# Antibody Fv variants against molybdopterin converting factor subunit 1

Target, bacterial molybdopterin converting factor subunit 1: MKTVTIRYFAVLRERRGLAVEQKTTSCETVRELVDTLIAEHRLGLPSALIRVAIDHEFVDPADPLQEGSELVLIPPVAGG

Starting Fv, numbered sequentially along each chain: VH: QVQLQESGPGLVKPSQTLSLTCSFSGFSVSTKLQEWGWIRQPSGKGLEWLAYIYNEENPEYNPSLKSRLTISKDTSKNQVSLKITSVTAADTAVYFCARGLSGTFDYWGQGTLVTVSS VL: DIQMTQSTSSLSASVGDRVTITCRASQRVGNFLAWYQQKPGKAVKLLIYYANKLGSGVPSRFSGSGSGTDYTLTISSLQQEDFATYFCQQEYYNPPTFGQGTKLEIK

Co-folded model of the target and the binder:
């Protein structure tokens, strides 16, 4: 089990209802975590459209999830 | 080093639009998440967050002021701008720009005073 | 909006003193609280983030504690350069909101 911090931007923040939270998870990859969050909180976007940054760097969805990391979830730019 | 510099008009008349610009340096950048914001401090009062914008140009605004605010970013100039329409004396404040990571502001400018007066 | 209350607006202390400044949130904000230092004519400085983590270049005499709704900033041995205004800020809810500040003055 890993404990991570998750930050939500823009429409993801609105749909989640929080700017930030901590989560303990058994997910092994960034993509697995994002898929779990979408399903649990009904975020309404496929994970392929959500970019993730850790330590100000955008990461690959296949990257392993690390204990204590802070993941920033960034939705696509909405038209107009 | 990260440096931020606000630029503003100093004096604005009521009902006009207040325009502010923040110039950033010391970031290297196209692959990094950067969040920029504006905070103001009216004379003798507390700080009030106004807006932020991040690399994907999605703005977020203080809901109490949203109808009057526009934040924009010019990545080629390393600048972030704020406009406040229909200003009144209540908009007189020192305006700060800041860099953040989701609501925490780790680098601030020194602030620029804007006075709204007829 | 979540109100952040610093019940003390001004505090007098001497160099070498241990100083504690308090902040209360109107709702739980967990670890998602920051402390800032403001001096006239200078850029605002981030001191503490996530309730208890030191910002970059911040001396170890500064520490933060608390969770839930009640938070403290502690300066273990006050230095001449520490006379400033200190304010807290929550980032858990949108919009982020700030305490009104506590001015630390020379006794």
């Amino acid at each position: 089990m890993k404990t991570v911090t998750i930050r939500y931007f823009a429409v993801l923040r609105e749909r989640r209802g929080l700017a930030v939270e901590q989560k303990t998870t058994s997910c092994e990859t960034v993509r697995e975590l994002v898929d779990t969050l979408i399903a649990e909180h009904r975020l309404g976007l496929p994970s392929a459209l959500i970019r993730v940054a850790i330590d100000h760097e955008f990461v690959d969805p296949a990257d392993p999830l690390q204990e204590g990391s802070e993941l920033v979830l960034i939705p696509p730019v909405a038209g107009g | 080093q990260v440096q931020l510099q606000e630029s503003g008009p100093g004096l604005v008349k009521p009902s006009q639009t207040l325009s502010l610009t923040c110039s950033f340096s010391g970031f290297s950048v196209s692959t990094k998440l950067q969040e920029w914001g504006w905070i103001r401090q009216p004379s003798g009062k507390g700080l009030e967050w106004l807006a932020y914008i991040y690399n994907e140009e999605n703005p977020e605004y203080n809901p109490s002021l949203k109808s009057r605010l526009t934040i924009s970013k010019d990545t080629s100039k390393n600048q972030v701008s704020l406009k406040i329409t229909s200003v009144t004396a209540a908009d007189t404040a020192v305006y700060f720009c800041a860099r953040g990571l989701s609501g925490t502001f780790d680098y601030w400018g020194q602030g620029t005073l804007v006075t709204v007066s007829s | 909006d979540i109100q952040m209350t610093q019940s003390t607006s001004s505090l007098s202390a001497s160099v070498g003193d241990r100083v504690t400044i308090t902040c209360r949130a109107s709702q739980r904000v967990g670890n998602f609280l920051a402390w800032y230092q403001q001096k006239p004519g200078k850029a605002v400085k981030l001191l503490i983030y996530y309730a208890n983590k030191l910002g970059s270049g911040v001396p170890s005499r500064f520490s933060g504690s608390g969770s839930g709704t009640d938070y403290t900033l502690t300066i273990s041995s006050l230095q001449q350069e520490d006379f400033a205004t200190y304010f807290c800020q929550q980032e858990y809810y949108n919009p982020p909101t700030f305490g009104q500040g506590t001015k630390l003055e020379i006794k």

All structures and binding effects described here are computed predictions, not measurements.

## Around target F9 and L18

Step 1 changes Y to I at heavy-chain position 54 and N to R at light-chain position 94. The tyrosine rests on target F9, A10 and I74, and the asparagine hydrogen-bonds to target R13. Engineered into the starting design, the pair preserves predicted binding, and the start remains the running best. The isoleucine still reaches target F9 and I74, so it may supply much of the ring's nonpolar contact. The arginine lies against target R13 despite their like charges.

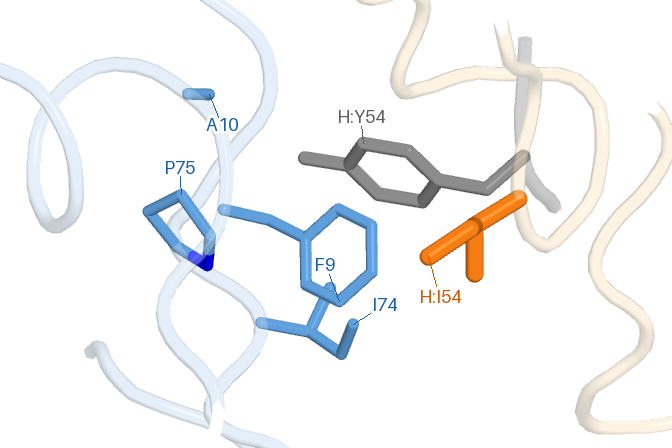
Y to I at heavy-chain position 54, with the old side chain gray, the new one orange, and target F9, A10, I74 and P75 blue. In every panel, a dashed line is a polar contact in that particular model; some don't hold up in repeat predictions, and the text doesn't count them.

Step 2 changes L to M at heavy-chain position 101, which touches target H56, and Y to R at light-chain position 93, which touches target L18. When both are introduced, modelled binding holds steady, and neither is kept. Both contacts survive, which may explain the tie. The arginine adds a hydrogen bond to the backbone of target G17, while heavy-chain L33 leaves target F58.

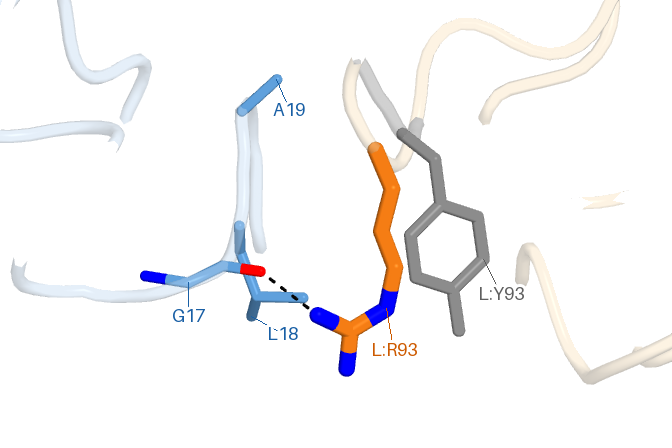
Y to R at light-chain position 93, with target G17, L18 and A19.

Step 3 changes N to I at heavy-chain position 58, where the asparagine touches target A10. Relative to the running best, this strengthens the predicted association and is carried forward. The isoleucine meets target I74 and heavy-chain Y52 gains target F9, although other contacts with target I74 and R7 lapse. A nonpolar side chain probably suits this hydrophobic patch better than an amide.

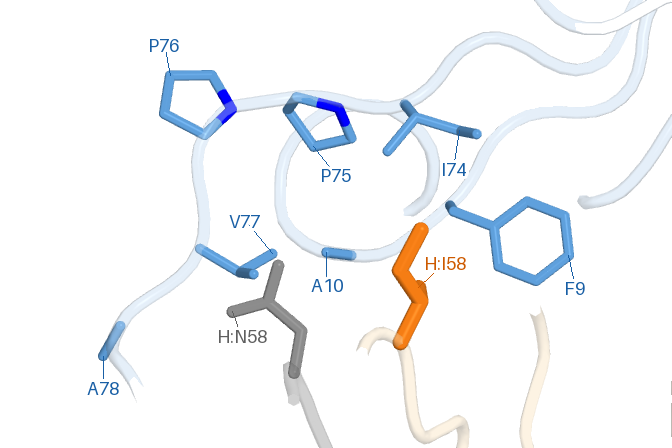
N to I at heavy-chain position 58, with target F9, A10 and I74 through A78.

## Target H56 and the strand around V20

Step 4 changes K to H at heavy-chain position 32 and G to W at heavy-chain position 103. The lysine leans on target H56, and the glycine grazes target R7. Engineered into the running best, the pair greatly loosens predicted binding and is dropped. The variant has no reliable bound pose. The tryptophan may lack room, but the effects of the two changes cannot be separated.

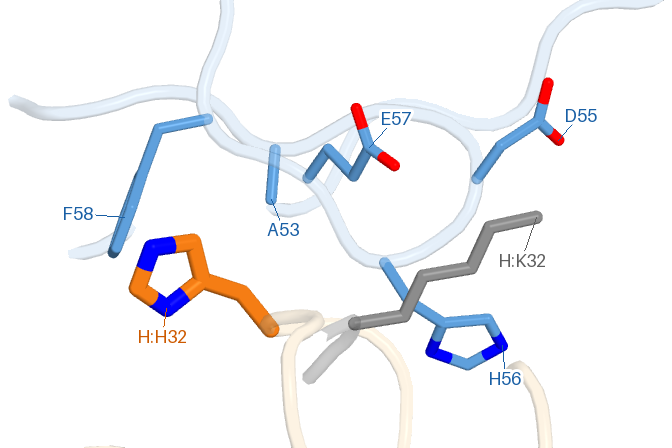
K to H at heavy-chain position 32, laid onto the earlier design's pose, with target H56, E57 and F58.

Step 5 changes Y to R at light-chain position 92. The tyrosine covers target L18, V20 and E21, and its backbone hydrogen-bonds to that of target A19. When arginine is introduced, computed binding improves, making this the running best. The ring's packing is gone, but the backbone pairing now extends to target V20, which may account for the gain.

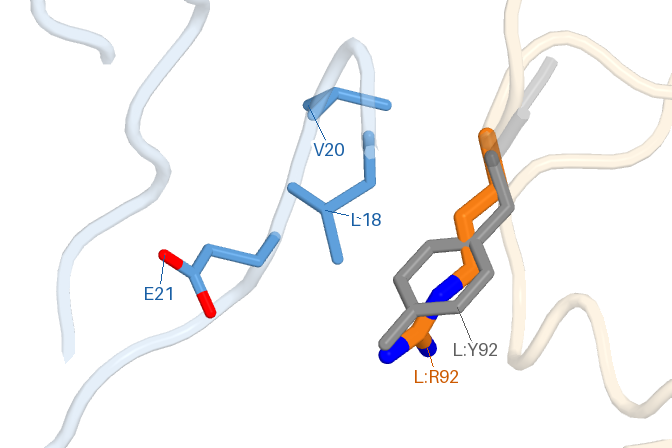
Y to R at light-chain position 92, with target L18, V20 and E21.

Step 6 changes R to V at light-chain position 92, whose backbone pairs with target A19 and V20. Relative to the running best, valine weakens the predicted association, so arginine stays. Valine touches target V20 but loses the backbone bond to it, a plausible cost for a branched residue that restricts the main chain. Heavy-chain Y54 also leaves target I74, and light-chain N94 loses its hydrogen bond to target R13.

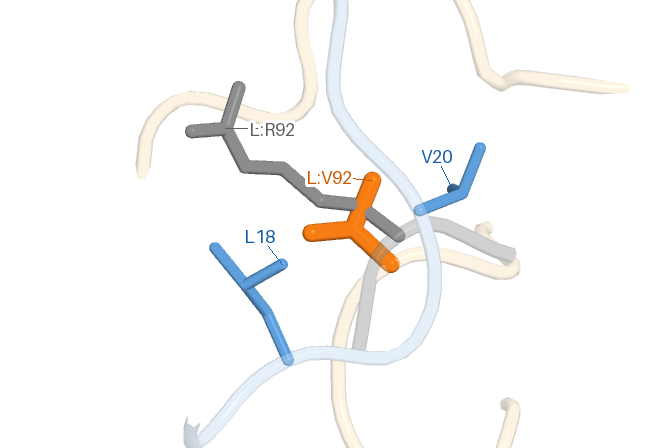
R to V at light-chain position 92, with target L18 and V20.

## CDR-H2 and CDR-L1

Step 7 changes E to Q at heavy-chain position 57 and F to L at light-chain position 32. The glutamate only brushes target R51 and V77, whereas the phenylalanine lies across target T5, V20, E21 and Q22. Built into the running best, the pair sharply loosens modelled binding and is set aside. No dependable pose emerges. Losing the broad ring is the likelier cause, though this step does not isolate it.

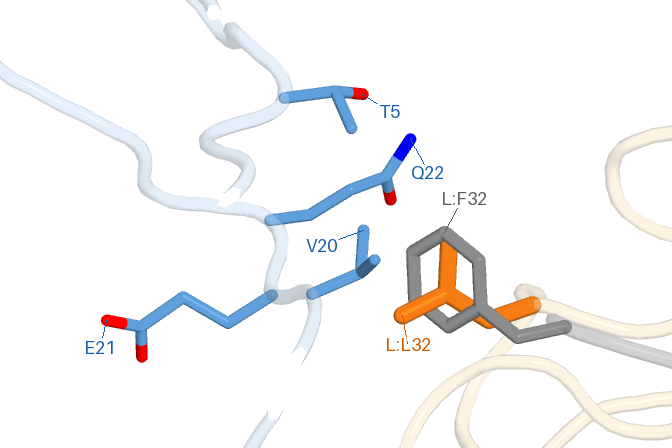
F to L at light-chain position 32, with target T5, V20, E21 and Q22.

Step 8 changes Y to T at heavy-chain position 54 and N to S at light-chain position 31. The tyrosine now sits on target F9, V72 and I74, and the asparagine skims target Q22. When both are introduced, predicted binding declines steeply, and neither is kept. Serine skims the same residue, but threonine finds no stable contact, and nearby heavy-chain contacts rearrange. Threonine is probably too short to reach the hydrophobic patch.

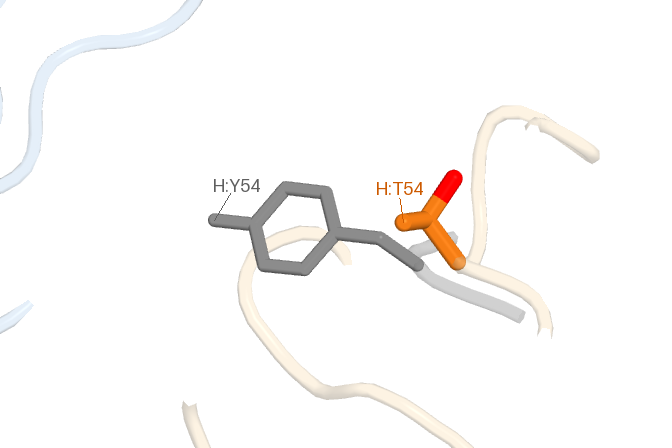
Y to T at heavy-chain position 54, with the old binder laid onto the new pose and no target residue close enough to draw.

Step 9 changes E to R at heavy-chain position 60. The glutamate forms a salt bridge with target R13, hydrogen-bonds to the backbone of target A10 and touches target F9. Relative to the running best, the charge reversal greatly weakens the expected association and is rejected. The complex cannot be placed with confidence. Arginine presumably repels target R13 and cannot replace the carboxylate as a hydrogen-bond acceptor.

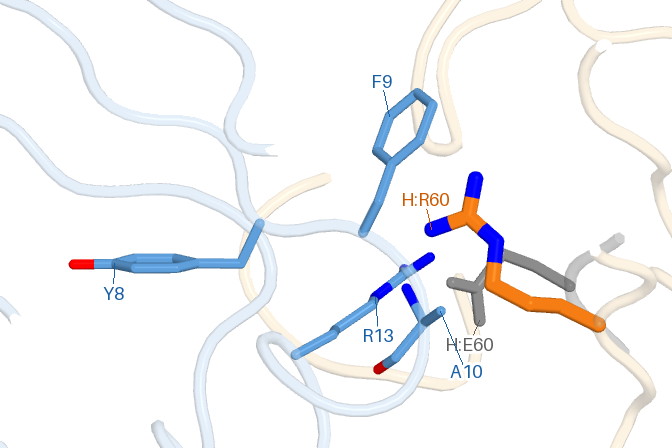
E to R at heavy-chain position 60, with target Y8, F9, A10 and R13.

Step 10 changes E to D at heavy-chain position 57, on the fringe of target R51 and V77. Engineered into the running best, it preserves predicted binding and is not adopted. The shorter acid grazes only target V77, suggesting that little depends on reach here.

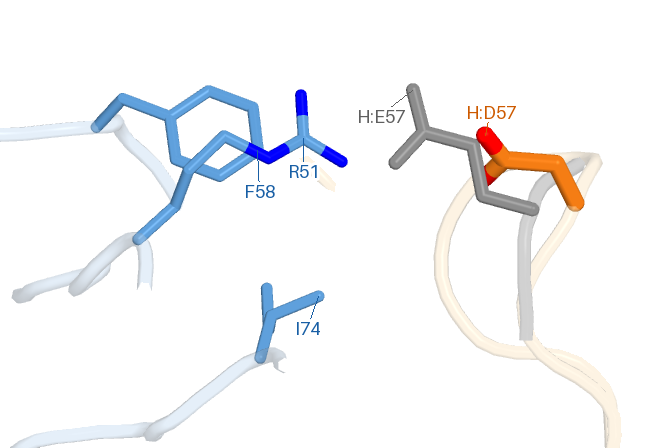
E to D at heavy-chain position 57, with target R51, F58 and I74.

Step 11 changes F to M at light-chain position 32, replacing the ring over target T5, V20, E21 and Q22. When methionine is introduced, computed binding falls sharply, so phenylalanine stays. As with leucine, no trustworthy pose results. This change comes alone, and it suggests that the target's strands need a flat aromatic face as well as hydrophobicity.

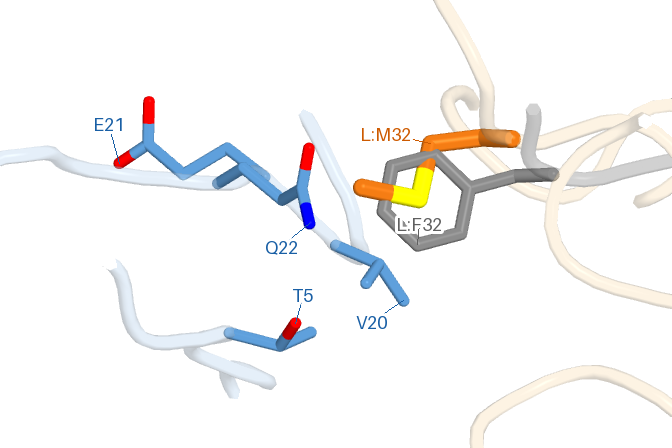
F to M at light-chain position 32, with target T5, V20, E21 and Q22.

Step 12 changes Y to D at heavy-chain position 54, which contacts target F9, V72 and I74. Relative to the running best, this weakens the modelled association and is dropped. Aspartate hardly reaches target F9, and heavy-chain Y52 and I58 lose that residue too. A short, charged group seems a poor match for this nonpolar surface.

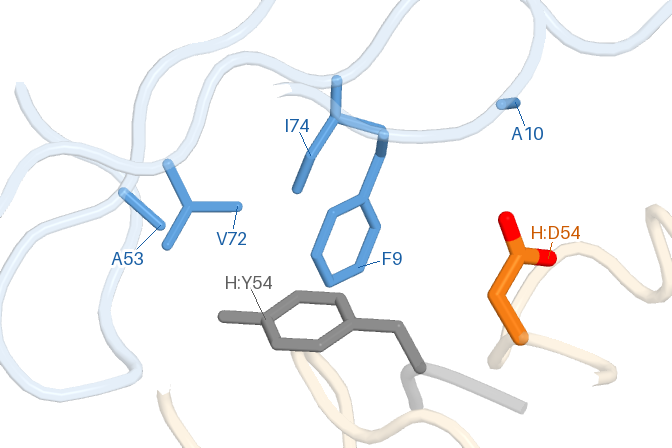
Y to D at heavy-chain position 54, with target F9, A10, A53, V72 and I74.

## Target R13, R7 and H56

Step 13 changes E to V at heavy-chain position 60 and S to W at heavy-chain position 102. The glutamate engages target F9, A10 and R13, while the serine hydrogen-bonds to target E70 and, through its backbone, to target R7. Placed in the running best, the pair greatly loosens predicted binding and is discarded. Valine scarcely meets target R13. Tryptophan keeps the backbone bond and lies against target R7, H56 and V72, but loses the bond to target E70. Removing the acid is a likely cause, given step 9, though the tryptophan may contribute.

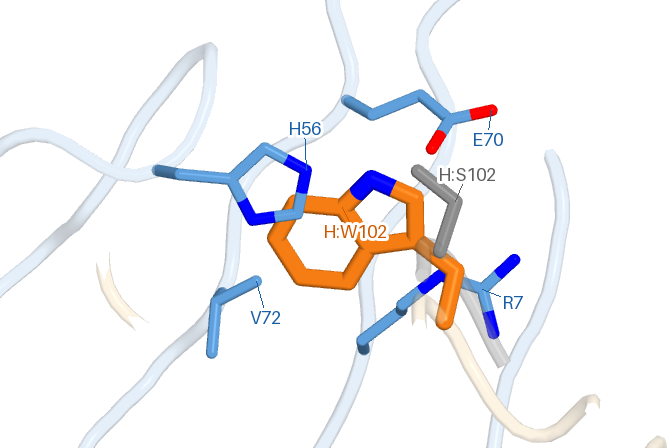
S to W at heavy-chain position 102, with target R7, H56, E70 and V72.

Step 14 changes N to F at light-chain position 94, where the asparagine touches and hydrogen-bonds to target R13. When phenylalanine is introduced, predicted binding improves, and the change is kept. The ring rests against target R13, which loses its hydrogen bonds to this position and to heavy-chain Y52. An aromatic face beside the positive charge may more than repay those losses.

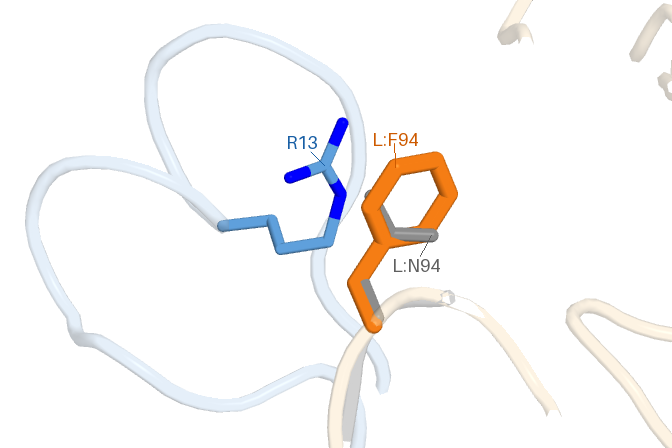
N to F at light-chain position 94, with target R13.

Step 15 changes E to Y at light-chain position 91 and R to Y at light-chain position 92. The glutamate forms a salt bridge with target R7 and touches target V20, and the arginine pairs with the backbone of target A19 and V20. Relative to the running best, the pair strengthens the computed association, and both are carried forward. Light-chain Y91 only brushes target A19 and V20, while light-chain Y92 again covers target L18, V20 and E21. Heavy-chain K32 and L33 gain contacts with target H56. Because arginine outranks tyrosine in step 5, the preference at position 92 may depend on its neighbours, and neither change can take the credit alone.

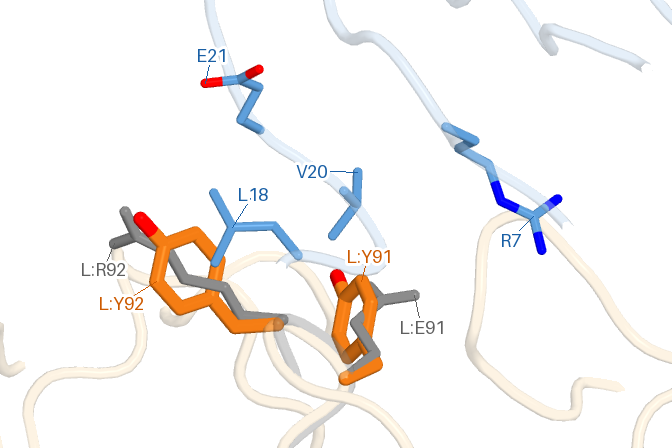
E to Y at light-chain position 91 and R to Y at light-chain position 92, with target R7, L18, V20 and E21.

Step 16 changes K to I at heavy-chain position 32, which lies against target H56. Engineered into the running best, it preserves predicted binding, and lysine stays. Isoleucine makes no lasting contact, and heavy-chain L33 loses its backbone pairing with target H56. The lysine's contact therefore appears dispensable.

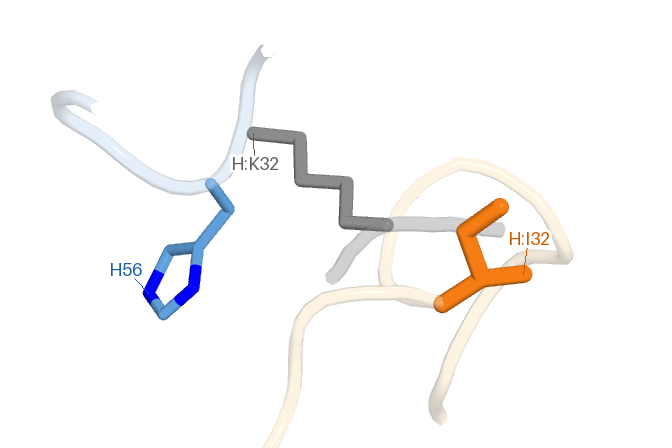
K to I at heavy-chain position 32, with target H56.

## The whole interface

The best design overall comes from step 15 and is predicted to bind far better than the start, with a confidently modelled interface. It differs from the start by heavy-chain I58 and light-chain Y91 and F94.

Its sequence: VH: QVQLQESGPGLVKPSQTLSLTCSFSGFSVSTKLQEWGWIRQPSGKGLEWLAYIYNEEIPEYNPSLKSRLTISKDTSKNQVSLKITSVTAADTAVYFCARGLSGTFDYWGQGTLVTVSS VL: DIQMTQSTSSLSASVGDRVTITCRASQRVGNFLAWYQQKPGKAVKLLIYYANKLGSGVPSRFSGSGSGTDYTLTISSLQQEDFATYFCQQYYYFPPTFGQGTKLEIK

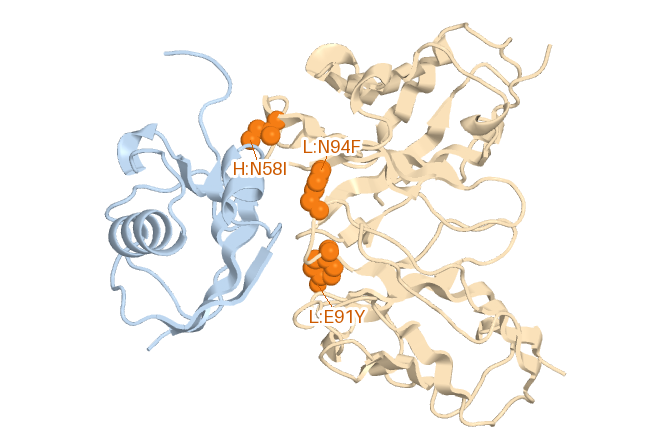
The final complex, with the target pale blue, the binder pale orange and the side chains that differ from the start as orange spheres.

On the heavy chain, the predictions favor an acid at position 60, facing target R13 and the backbone of target A10. They also favor sizeable hydrophobic side chains at heavy-chain positions 54 and 58, over target F9 and I74. Heavy-chain position 32 tolerates isoleucine, and position 57 tolerates aspartate.

On the light chain, they favor aromatic rings: F32 across the target's strands at T5 and V20, F94 against target R13, and Y91 with Y92 as a pair near target L18 to E21. Arginine is preferred at light-chain position 92 when E91 and N94 are present.

The predictions argue against short polar residues at heavy-chain position 54, a positive charge at heavy-chain position 60, and aliphatic replacements for light-chain F32. Tryptophan at heavy-chain position 102 or 103 also warrants caution, although each appears only alongside another change.